Refining a minibinder against a response regulator receiver protein

The binder covered a mostly helical surface on a response regulator receiver protein from Acidocella. A phenylalanine, a proline, a leucine and two alanines formed an apolar strip along one helix, with glutamates at either end and a second helical segment alongside.

The target sequence, which may be one domain of the protein: MAESRPLVLVHSDEEPVGQALRFALALEGVEVGLCASGSALLARRDLSLAVCLVLRHAPPQLDGCALAALVRQAGVAARVLLLAPSLSPQMQAQARAAGVWLVLETPVQGDVLVETIVACVPGRRDYVESLKEQTG

The starting binder, 83 residues long: MKVYWIVLLRKEDAEKVKGKEIPGRVSSKDLELLVRVDADEKIKSSEEAKEVLGLSGEILYVKEFDSEEKARKAVELFKELNR

A model of the two together, with the target as the first chain:
Amino acid sequence: MAESRPLVLVHSDEEPVGQALRFALALEGVEVGLCASGSALLARRDLSLAVCLVLRHAPPQLDGCALAALVRQAGVAARVLLLAPSLSPQMQAQARAAGVWLVLETPVQGDVLVETIVACVPGRRDYVESLKEQTG
Amino acid sequence: MKVYWIVLLRKEDAEKVKGKEIPGRVSSKDLELLVRVDADEKIKSSEEAKEVLGLSGEILYVKEFDSEEKARKAVELFKELNR
């Protein structure tokens, strides 16, 4: 392997949005794999190499917490970021029980999403810690 | 001082900017990247981008750079990834 970039897998079913995120993360040196479905994500041969998984939660059609639980059952160590339409206490408890690292309420501004994903990359924590100290 | 920014839109939303003089526009199949060098107005957020560009559609990504080289590099990467 001549080059290695941290890998992020993204469950995205809207081509322009997925492509935009891939471009934005590429600017940060992060490789993105776009997955049209939860099953496609789970079937990726490089799933265990991912440092972050960005999952969608849109009940009743799409149960992102169930997908997160399946990821954990597969023994995948990646941090799971869940994009959800609301942040009720019940939904957040469900996400935590499923092993979700962080839930973001949709719509998410692109710069916020990118910054959050970059925080999952080893060696990039200093950005997040610096931001916490400013807001502190 | 010089400010450099990019604004990323769905192609159909970028059509609504038609007729405005934006020096840098780079297209892909589904996206339009708007690029400005030497801007007087800063764009740090989606809200500012909408205000400056007169847009009502969703802004997919916004980034401000502190150098022309970084902005040019972003354009090259966009072309590479979205041919």
């Amino acid at each position: 392997m001549a080059e290695s970039r941290p890998l992020v897998l993204v469950h995205s079913d809207e081509e322009p949005v997925g492509q935009a995120l891939r471009f934005a993360l590429a600017l940060e040196g992060v490789e993105v794999g776009l997955c049209a479905s939860g099953s496609a994500l789970l079937a990726r041969r490089d799933l265990s190499l991912a440092v972050c998984l960005v999952l969608r939660h849109a009940p009743p059609q799409l149960d992102g917490c169930a997908l997160a639980a399946l990821v954990r059952q597969a023994g995948v160590a990646a941090r799971v970021l869940l994009l959800a339409p609301s942040l009720s206490p019940q939904m957040q408890a469900q996400a935590r029980a499923a092993g979700v690292w962080l839930v973001l309420e949709t719509p998410v501004q692109g710069d916020v999403l990118v910054e959050t994903i970059v925080a999952c990359v080893p060696g990039r924590r200093d950005y997040v810690e610096s931001l916490k100290e400013q807001t502190g | 001082m010089k400010v450099y920014w990019i604004v990323l839109l769905r192609k159909e939303d970028a059509e609504k900017v038609k007729g405005k003089e934006i020096p840098g526009r780079v297209s892909s199949k589904d996206l339009e990247l708007l690029v400005r060098v030497d801007a007087d107005e800063k764009i740090k957020s989606s809200e500012e981008a909408k205000e400056v560009l007169g847009l009502s559609g969703e802004i997919l990504y916004v980034k401000e750079f502190d150098s022309e080289e970084k902005a040019r590099k972003a354009v090259e990467l966009f072309k590479e990834l979205n041919r």

All structures and binding effects here were predicted by a model, and experiments might tell a different story.

At the start, the binder's Ile6, Leu8, Leu33, Leu77, Phe78 and Leu81 surrounded the target's Phe23. The binder's Arg10 and Lys63 formed salt bridges with the target's Glu14 and Glu28, respectively. Each round made substitutions in the incumbent, the best design so far, and was judged against it.

Round 1 combined L8F, K63E and L81G, and ranked far lower. No reliable bound structure emerged. The binder's Leu8 had touched the target's Ala20 and Phe23, Lys63 had paired with target Glu28, and Leu81 had met target Arg22 and Phe23. Crowding, charge repulsion and lost packing were all plausible causes.

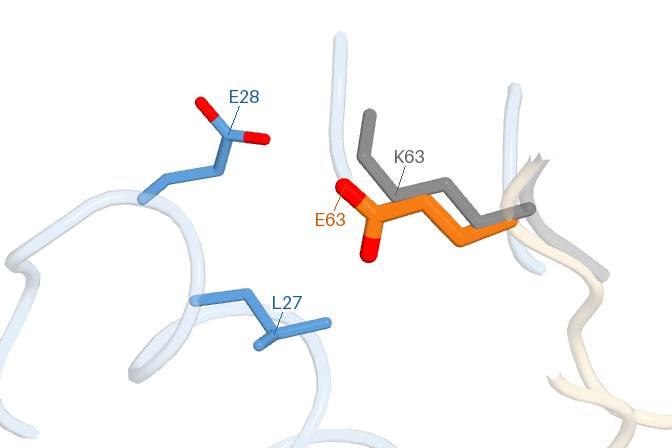
K63E laid onto the earlier pose beside target Leu27 and Glu28, with the old side chain gray, the new one orange and target residues blue. The close-ups each come from a single predicted structure, whose polar contacts are dashed; the discussion ignores those that don't recur across predictions.

With L31K and L60Y in round 2, predicted affinity decreased. Leu31, on the binder's third strand, had rested against the target's Pro16 and Gln19, which lysine only grazed. On the fourth strand, Tyr60 kept leucine's contacts with target Pro16 and Ala20 and added Val17. However, the binder's Arg10 lost its salt bridge and Leu81 its backbone hydrogen bond to target Arg22, suggesting a disturbed fit.

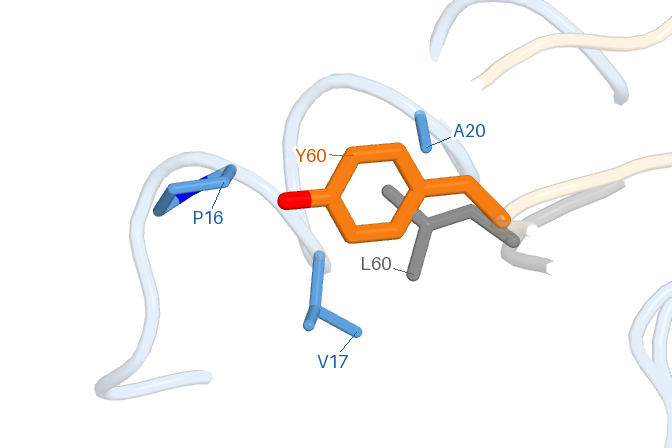
L60Y near target Pro16, Val17 and Ala20.

Round 3 tried L77F alone, which ranked lower. From the binder's third helix, leucine had reached the target's Phe23, Ala26 and Leu27, whereas phenylalanine kept only Ala26. The rigid ring apparently could not settle where a branched aliphatic chain had fitted.

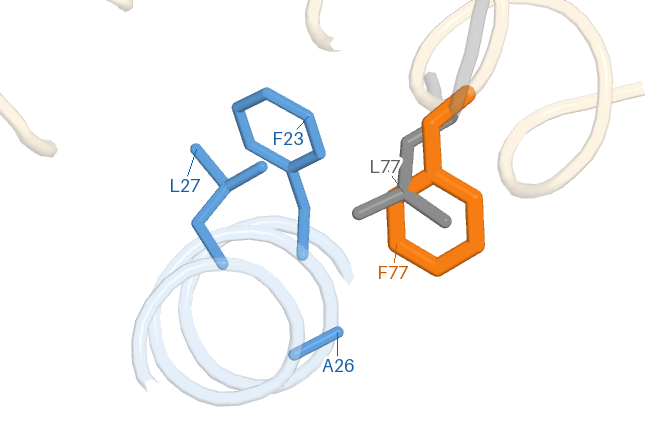
L77F with target Phe23, Ala26 and Leu27.

E47Y and K63R left predicted affinity about the same in round 4, and neither was kept. Arginine preserved the fourth strand's salt bridge to target Glu28, suggesting that either positive side chain could serve. The binder's second helix lost a faint touch between position 47 and target Gln109, and its Leu33 slipped off target Phe23.

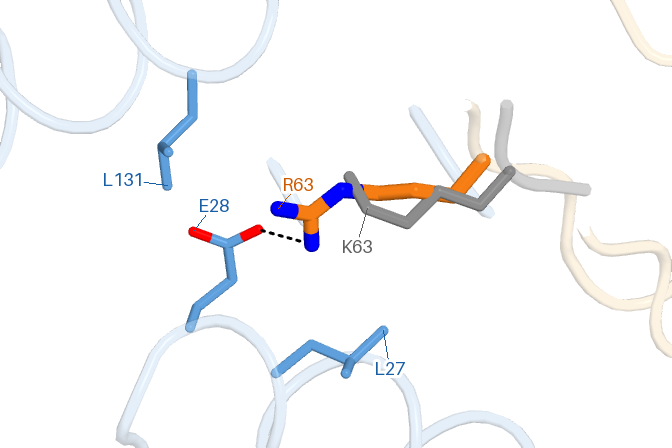
K63R beside target Leu27, Glu28 and Leu131.

In round 5, L60E decreased predicted affinity. Glutamate still touched the target's Ala20 but gave up Pro16, and a new contact between binder Leu31 and Ala20 did not compensate. A carboxylate was probably costly to shield from water against such apolar residues.

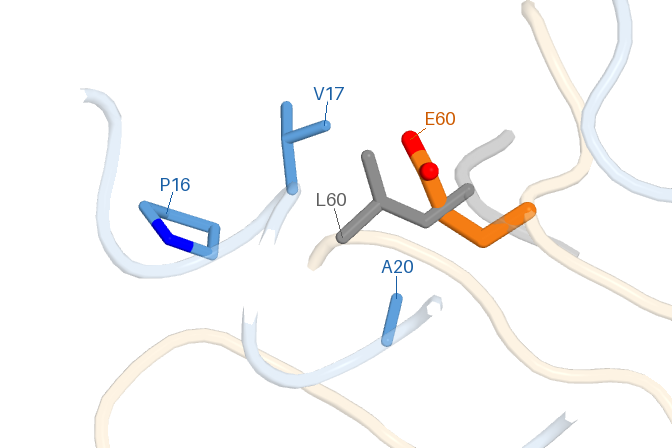
L60E near target Pro16, Val17 and Ala20.

Round 6 brought S56K and L77I, and predicted affinity increased, so both entered the incumbent. Position 56, in a binder loop, had no lasting target contact before or after. Ile77 retained the target's Phe23 and Leu27 while releasing Ala26. Isoleucine may have fitted that pair better, but the lysine could also have contributed.

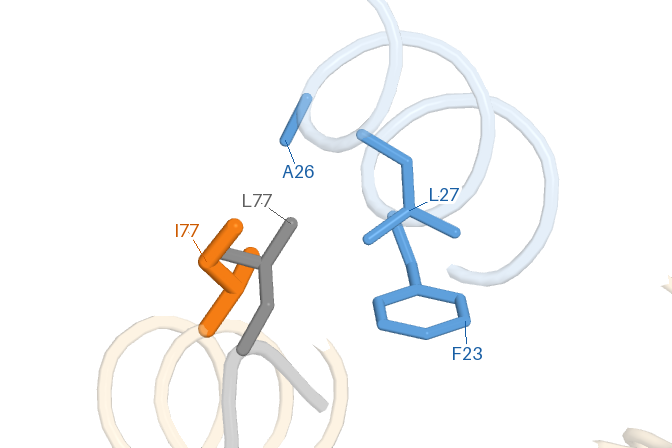
L77I with target Phe23, Ala26 and Leu27.

G24E, in round 7, ranked about level and was dropped. Neither glycine nor glutamate at this site on the binder's second strand engaged the target.

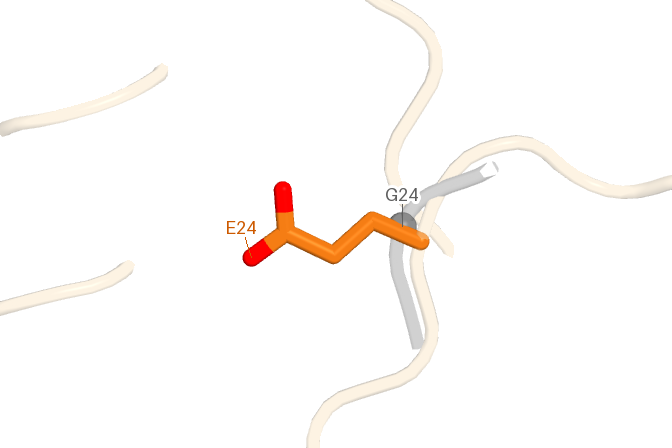
G24E, with the old binder laid onto the new pose and no target residue close enough to draw.

Predicted affinity decreased sharply in round 8, with L8F, D30I and Y61L. The complex could not be modelled with confidence. Binder Asp30, in a loop, had touched target Pro16, and Tyr61, on the fourth strand, had spanned target Ala24 and Val114. Phenylalanine at binder position 8 had now appeared in two steep declines and may have crowded target Phe23, though it was never tested alone.

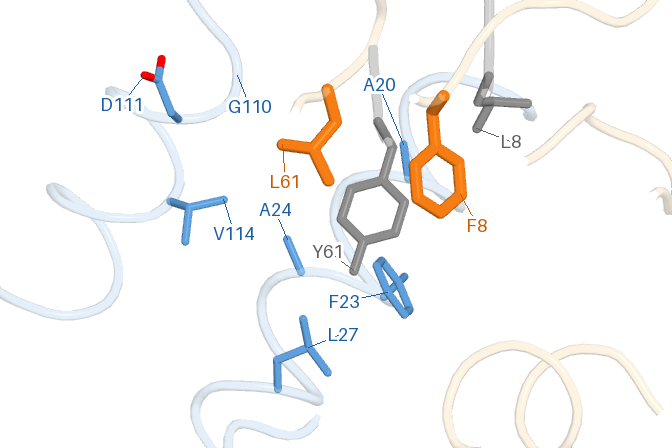
Y61L and L8F among target Ala20, Phe23, Ala24, Leu27 and Val114.

Round 9 paired K63E with L81V and ranked far lower. Valine, on the binder's third helix, still touched the target's Arg22 and Phe23, as leucine had. Binder Glu63, however, put a negative charge beside target Glu28. Turning a salt bridge into a repulsion was the likelier cause.

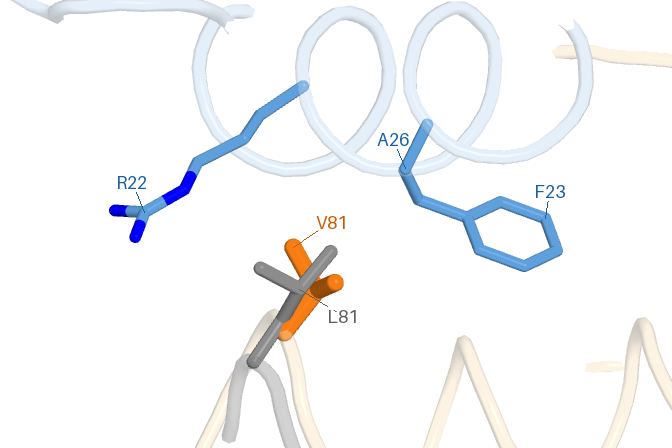
L81V beside target Arg22, Phe23 and Ala26.

In round 10, E64R made little difference to the ranking and was not retained. Although next to the binder's Lys63, neither residue held a target contact. Neighbors along a strand generally point opposite ways, which may explain why this charge reversal mattered so little.

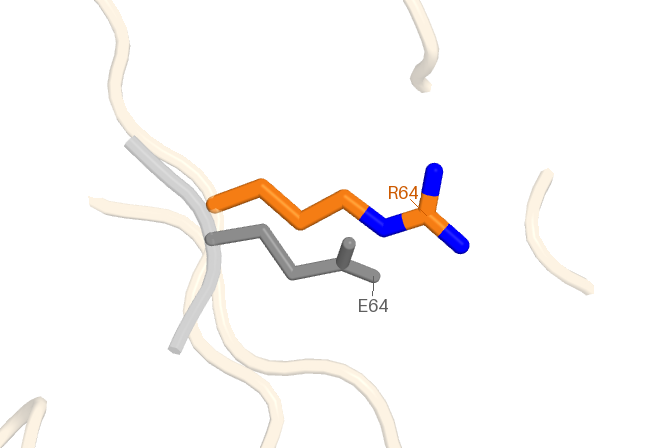
E64R, with no target residue near enough to draw.

The round 11 design, carrying P23S, V35Y and R36A, ranked higher and became the incumbent. These positions, on the binder's second and third strands, had no steady target contacts in either design, so contacts did not explain the gain. Removing a proline or adding a tyrosine can favor a sheet, but that remained conjecture.

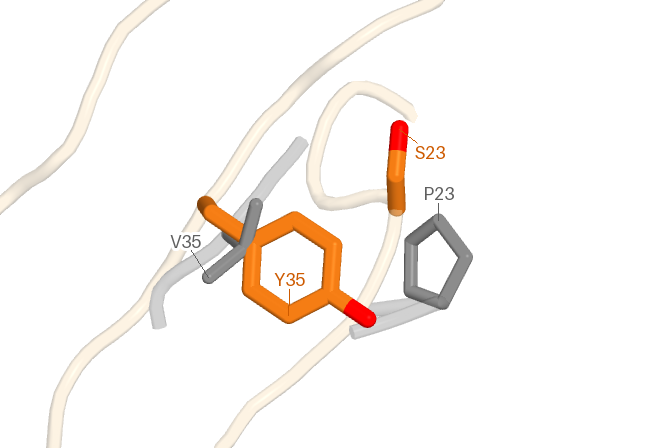
P23S and V35Y, with no target residue within drawing range.

Round 12 introduced K63P and F65Y, and predicted affinity decreased steeply. Proline touched the target's Leu27 but could not pair with Glu28, and it lacks the backbone hydrogen a strand normally uses. In the following binder loop, Tyr65 lost phenylalanine's slight touch on target Leu27. The binder's Ile6 left target Phe23 while Tyr61 reached it, hinting at a shifted sheet.

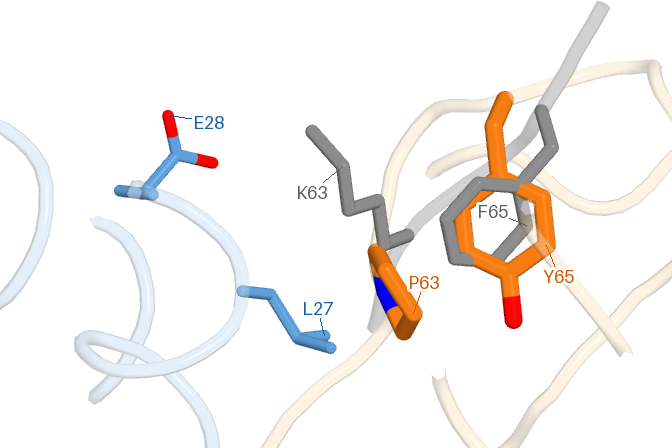
K63P and F65Y near target Leu27 and Glu28.

L8K and L33K together ranked far lower in round 13. The binder had no dependable placement. Both leucines, on its first and third strands, had lain against the target's Phe23, so the substitutions presumably forced charges into the apolar center of the interface.

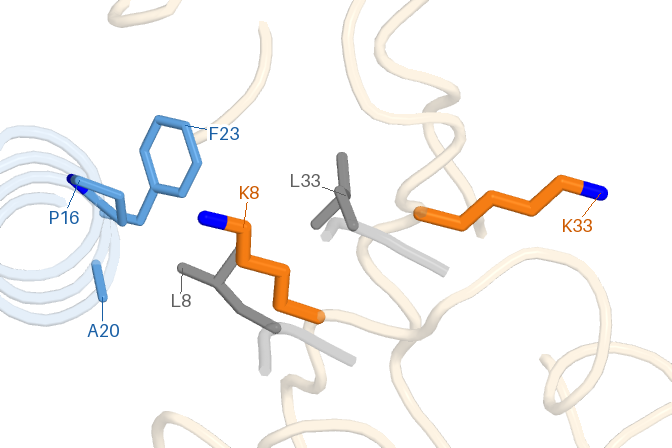
L8K and L33K near target Pro16, Ala20 and Phe23.

Round 14 made R10E, K63L and F78M, with a large decrease in predicted affinity. The binding geometry was again uncertain. Binder Arg10 had only brushed target Pro16 and Val17 in this incumbent, while binder Phe78 had touched target Phe23. Leu63 could not bridge to target Glu28, and Glu10 added negative charge near the target's acidic Glu14 and Glu15, but the effects could not be separated.

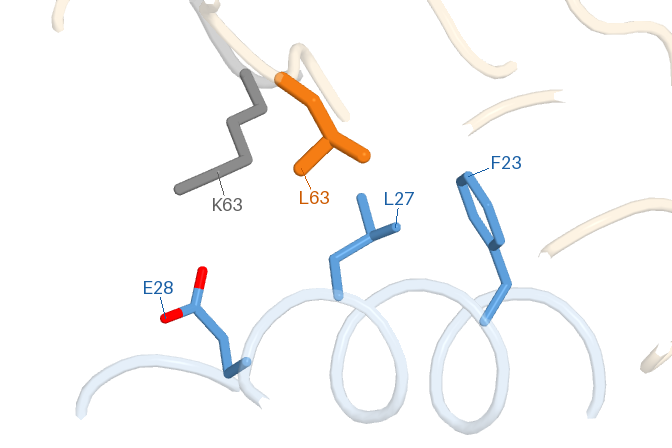
K63L laid onto the earlier pose, beside target Phe23, Leu27 and Glu28.

For L81I in round 15, predicted affinity was essentially unchanged, and the incumbent stayed. This binder position traded contact with the target's Phe23 for Arg22, suggesting a forgiving edge of the interface.

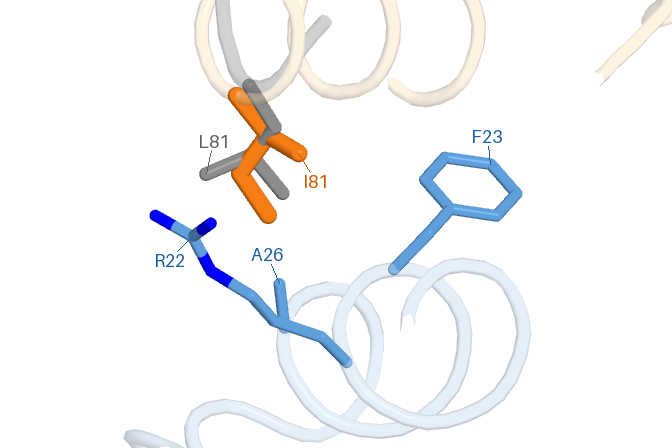
L81I with target Arg22, Phe23 and Ala26.

Round 16 tested S46N and L81Y, which ranked about even and were set aside. Asn46, on the binder's second helix, gained contact with target Gln109. Tyr81 left target Phe23, lay against Arg22 and Ala26, and made a backbone hydrogen bond to Arg22. The added contacts brought no net predicted benefit.

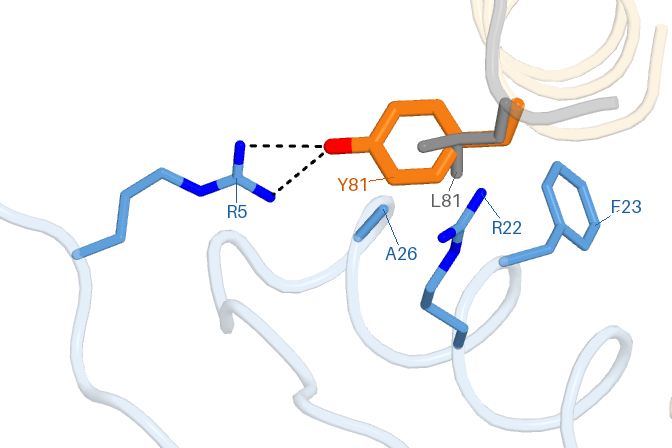
L81Y among target Arg5, Arg22, Phe23 and Ala26.

L33Y and S45K decreased predicted affinity in round 17. Binder Tyr33 still touched target Phe23, and loop position 45 stayed clear of the target. The binder's Arg10 and Tyr61 even gained contacts with target Pro16 and Phe23, respectively, so the contacts left the decline unexplained.

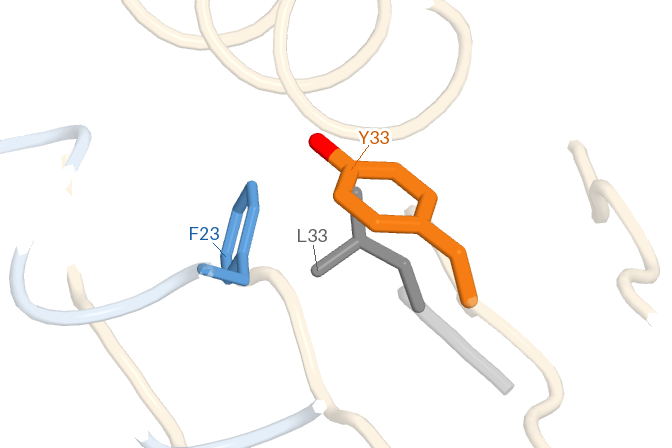
L33Y beside target Phe23.

Round 18 combined L33V, L60I and L81Y, and ranked lower. Binder Val33 kept target Phe23, and Tyr81 touched it along with Arg22 and Ala26. Binder Ile60, though, left target Ala20 and merely skimmed Gly110 and Asp111, while binder Leu31 moved from target Pro16 to Ala20. The binder's Tyr61 gained a hydrogen bond to target Glu28, and Lys63 a contact with target Leu27. Since Tyr81 had been tolerated earlier, suspicion fell on the two strand substitutions.

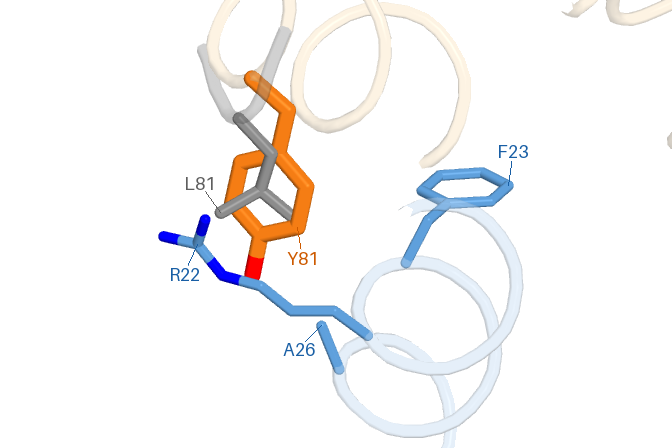
L81Y with target Arg22, Phe23 and Ala26.

In round 19, S46P increased predicted affinity and was adopted. Neither serine nor proline held a target contact. Proline can stiffen the start of a helix, so an effect on the binder's second helix was possible, though unproven.

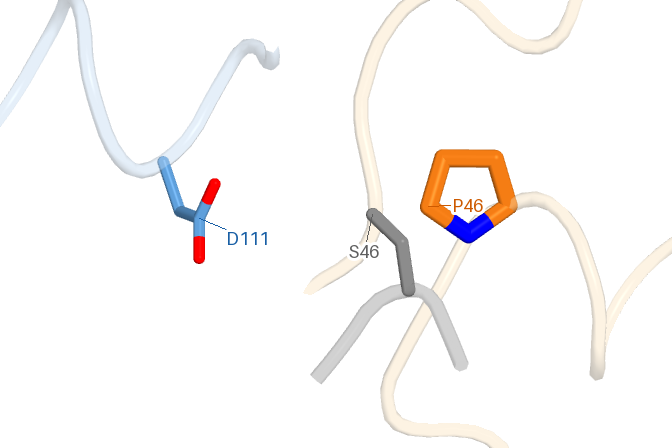
S46P with target Asp111.

That design was the best overall. It carried P23S, V35Y, R36A, S46P, S56K and L77I, ranked far higher than the start, and had a confidently predicted interface.

The final sequence: MKVYWIVLLRKEDAEKVKGKEISGRVSSKDLELLYAVDADEKIKSPEEAKEVLGLKGEILYVKEFDSEEKARKAVEIFKELNR

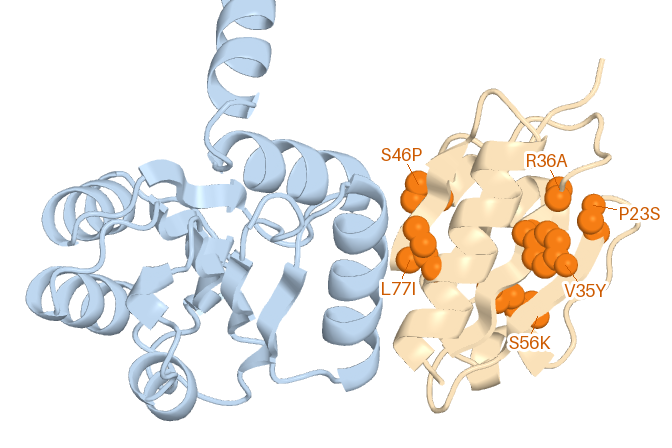
The final complex, with the target pale blue, the binder pale orange and side chains that differ from the start as orange spheres.

The predictions favored an apolar enclosure for the target's Phe23, built from binder Ile6, Leu8, Leu33, Ile77, Phe78 and a more tolerant position 81. They favored leucines at binder positions 31 and 60 over target Pro16 and its neighbors, and the best design kept Tyr61 against target Ala24 and Val114. At the acidic ends, they favored a positive residue at binder position 63 facing target Glu28, while binder Arg10 remained paired with target Glu14. Designs ranked lower when they put charges on the apolar strip, placed aromatic rings at binder positions 8, 33, 60 or 77, or removed the positive charge at 63, although most of those substitutions came with others. With that interface preserved, the predictions also rewarded some changes outside it, where only the binder's own structure seemed to be affected.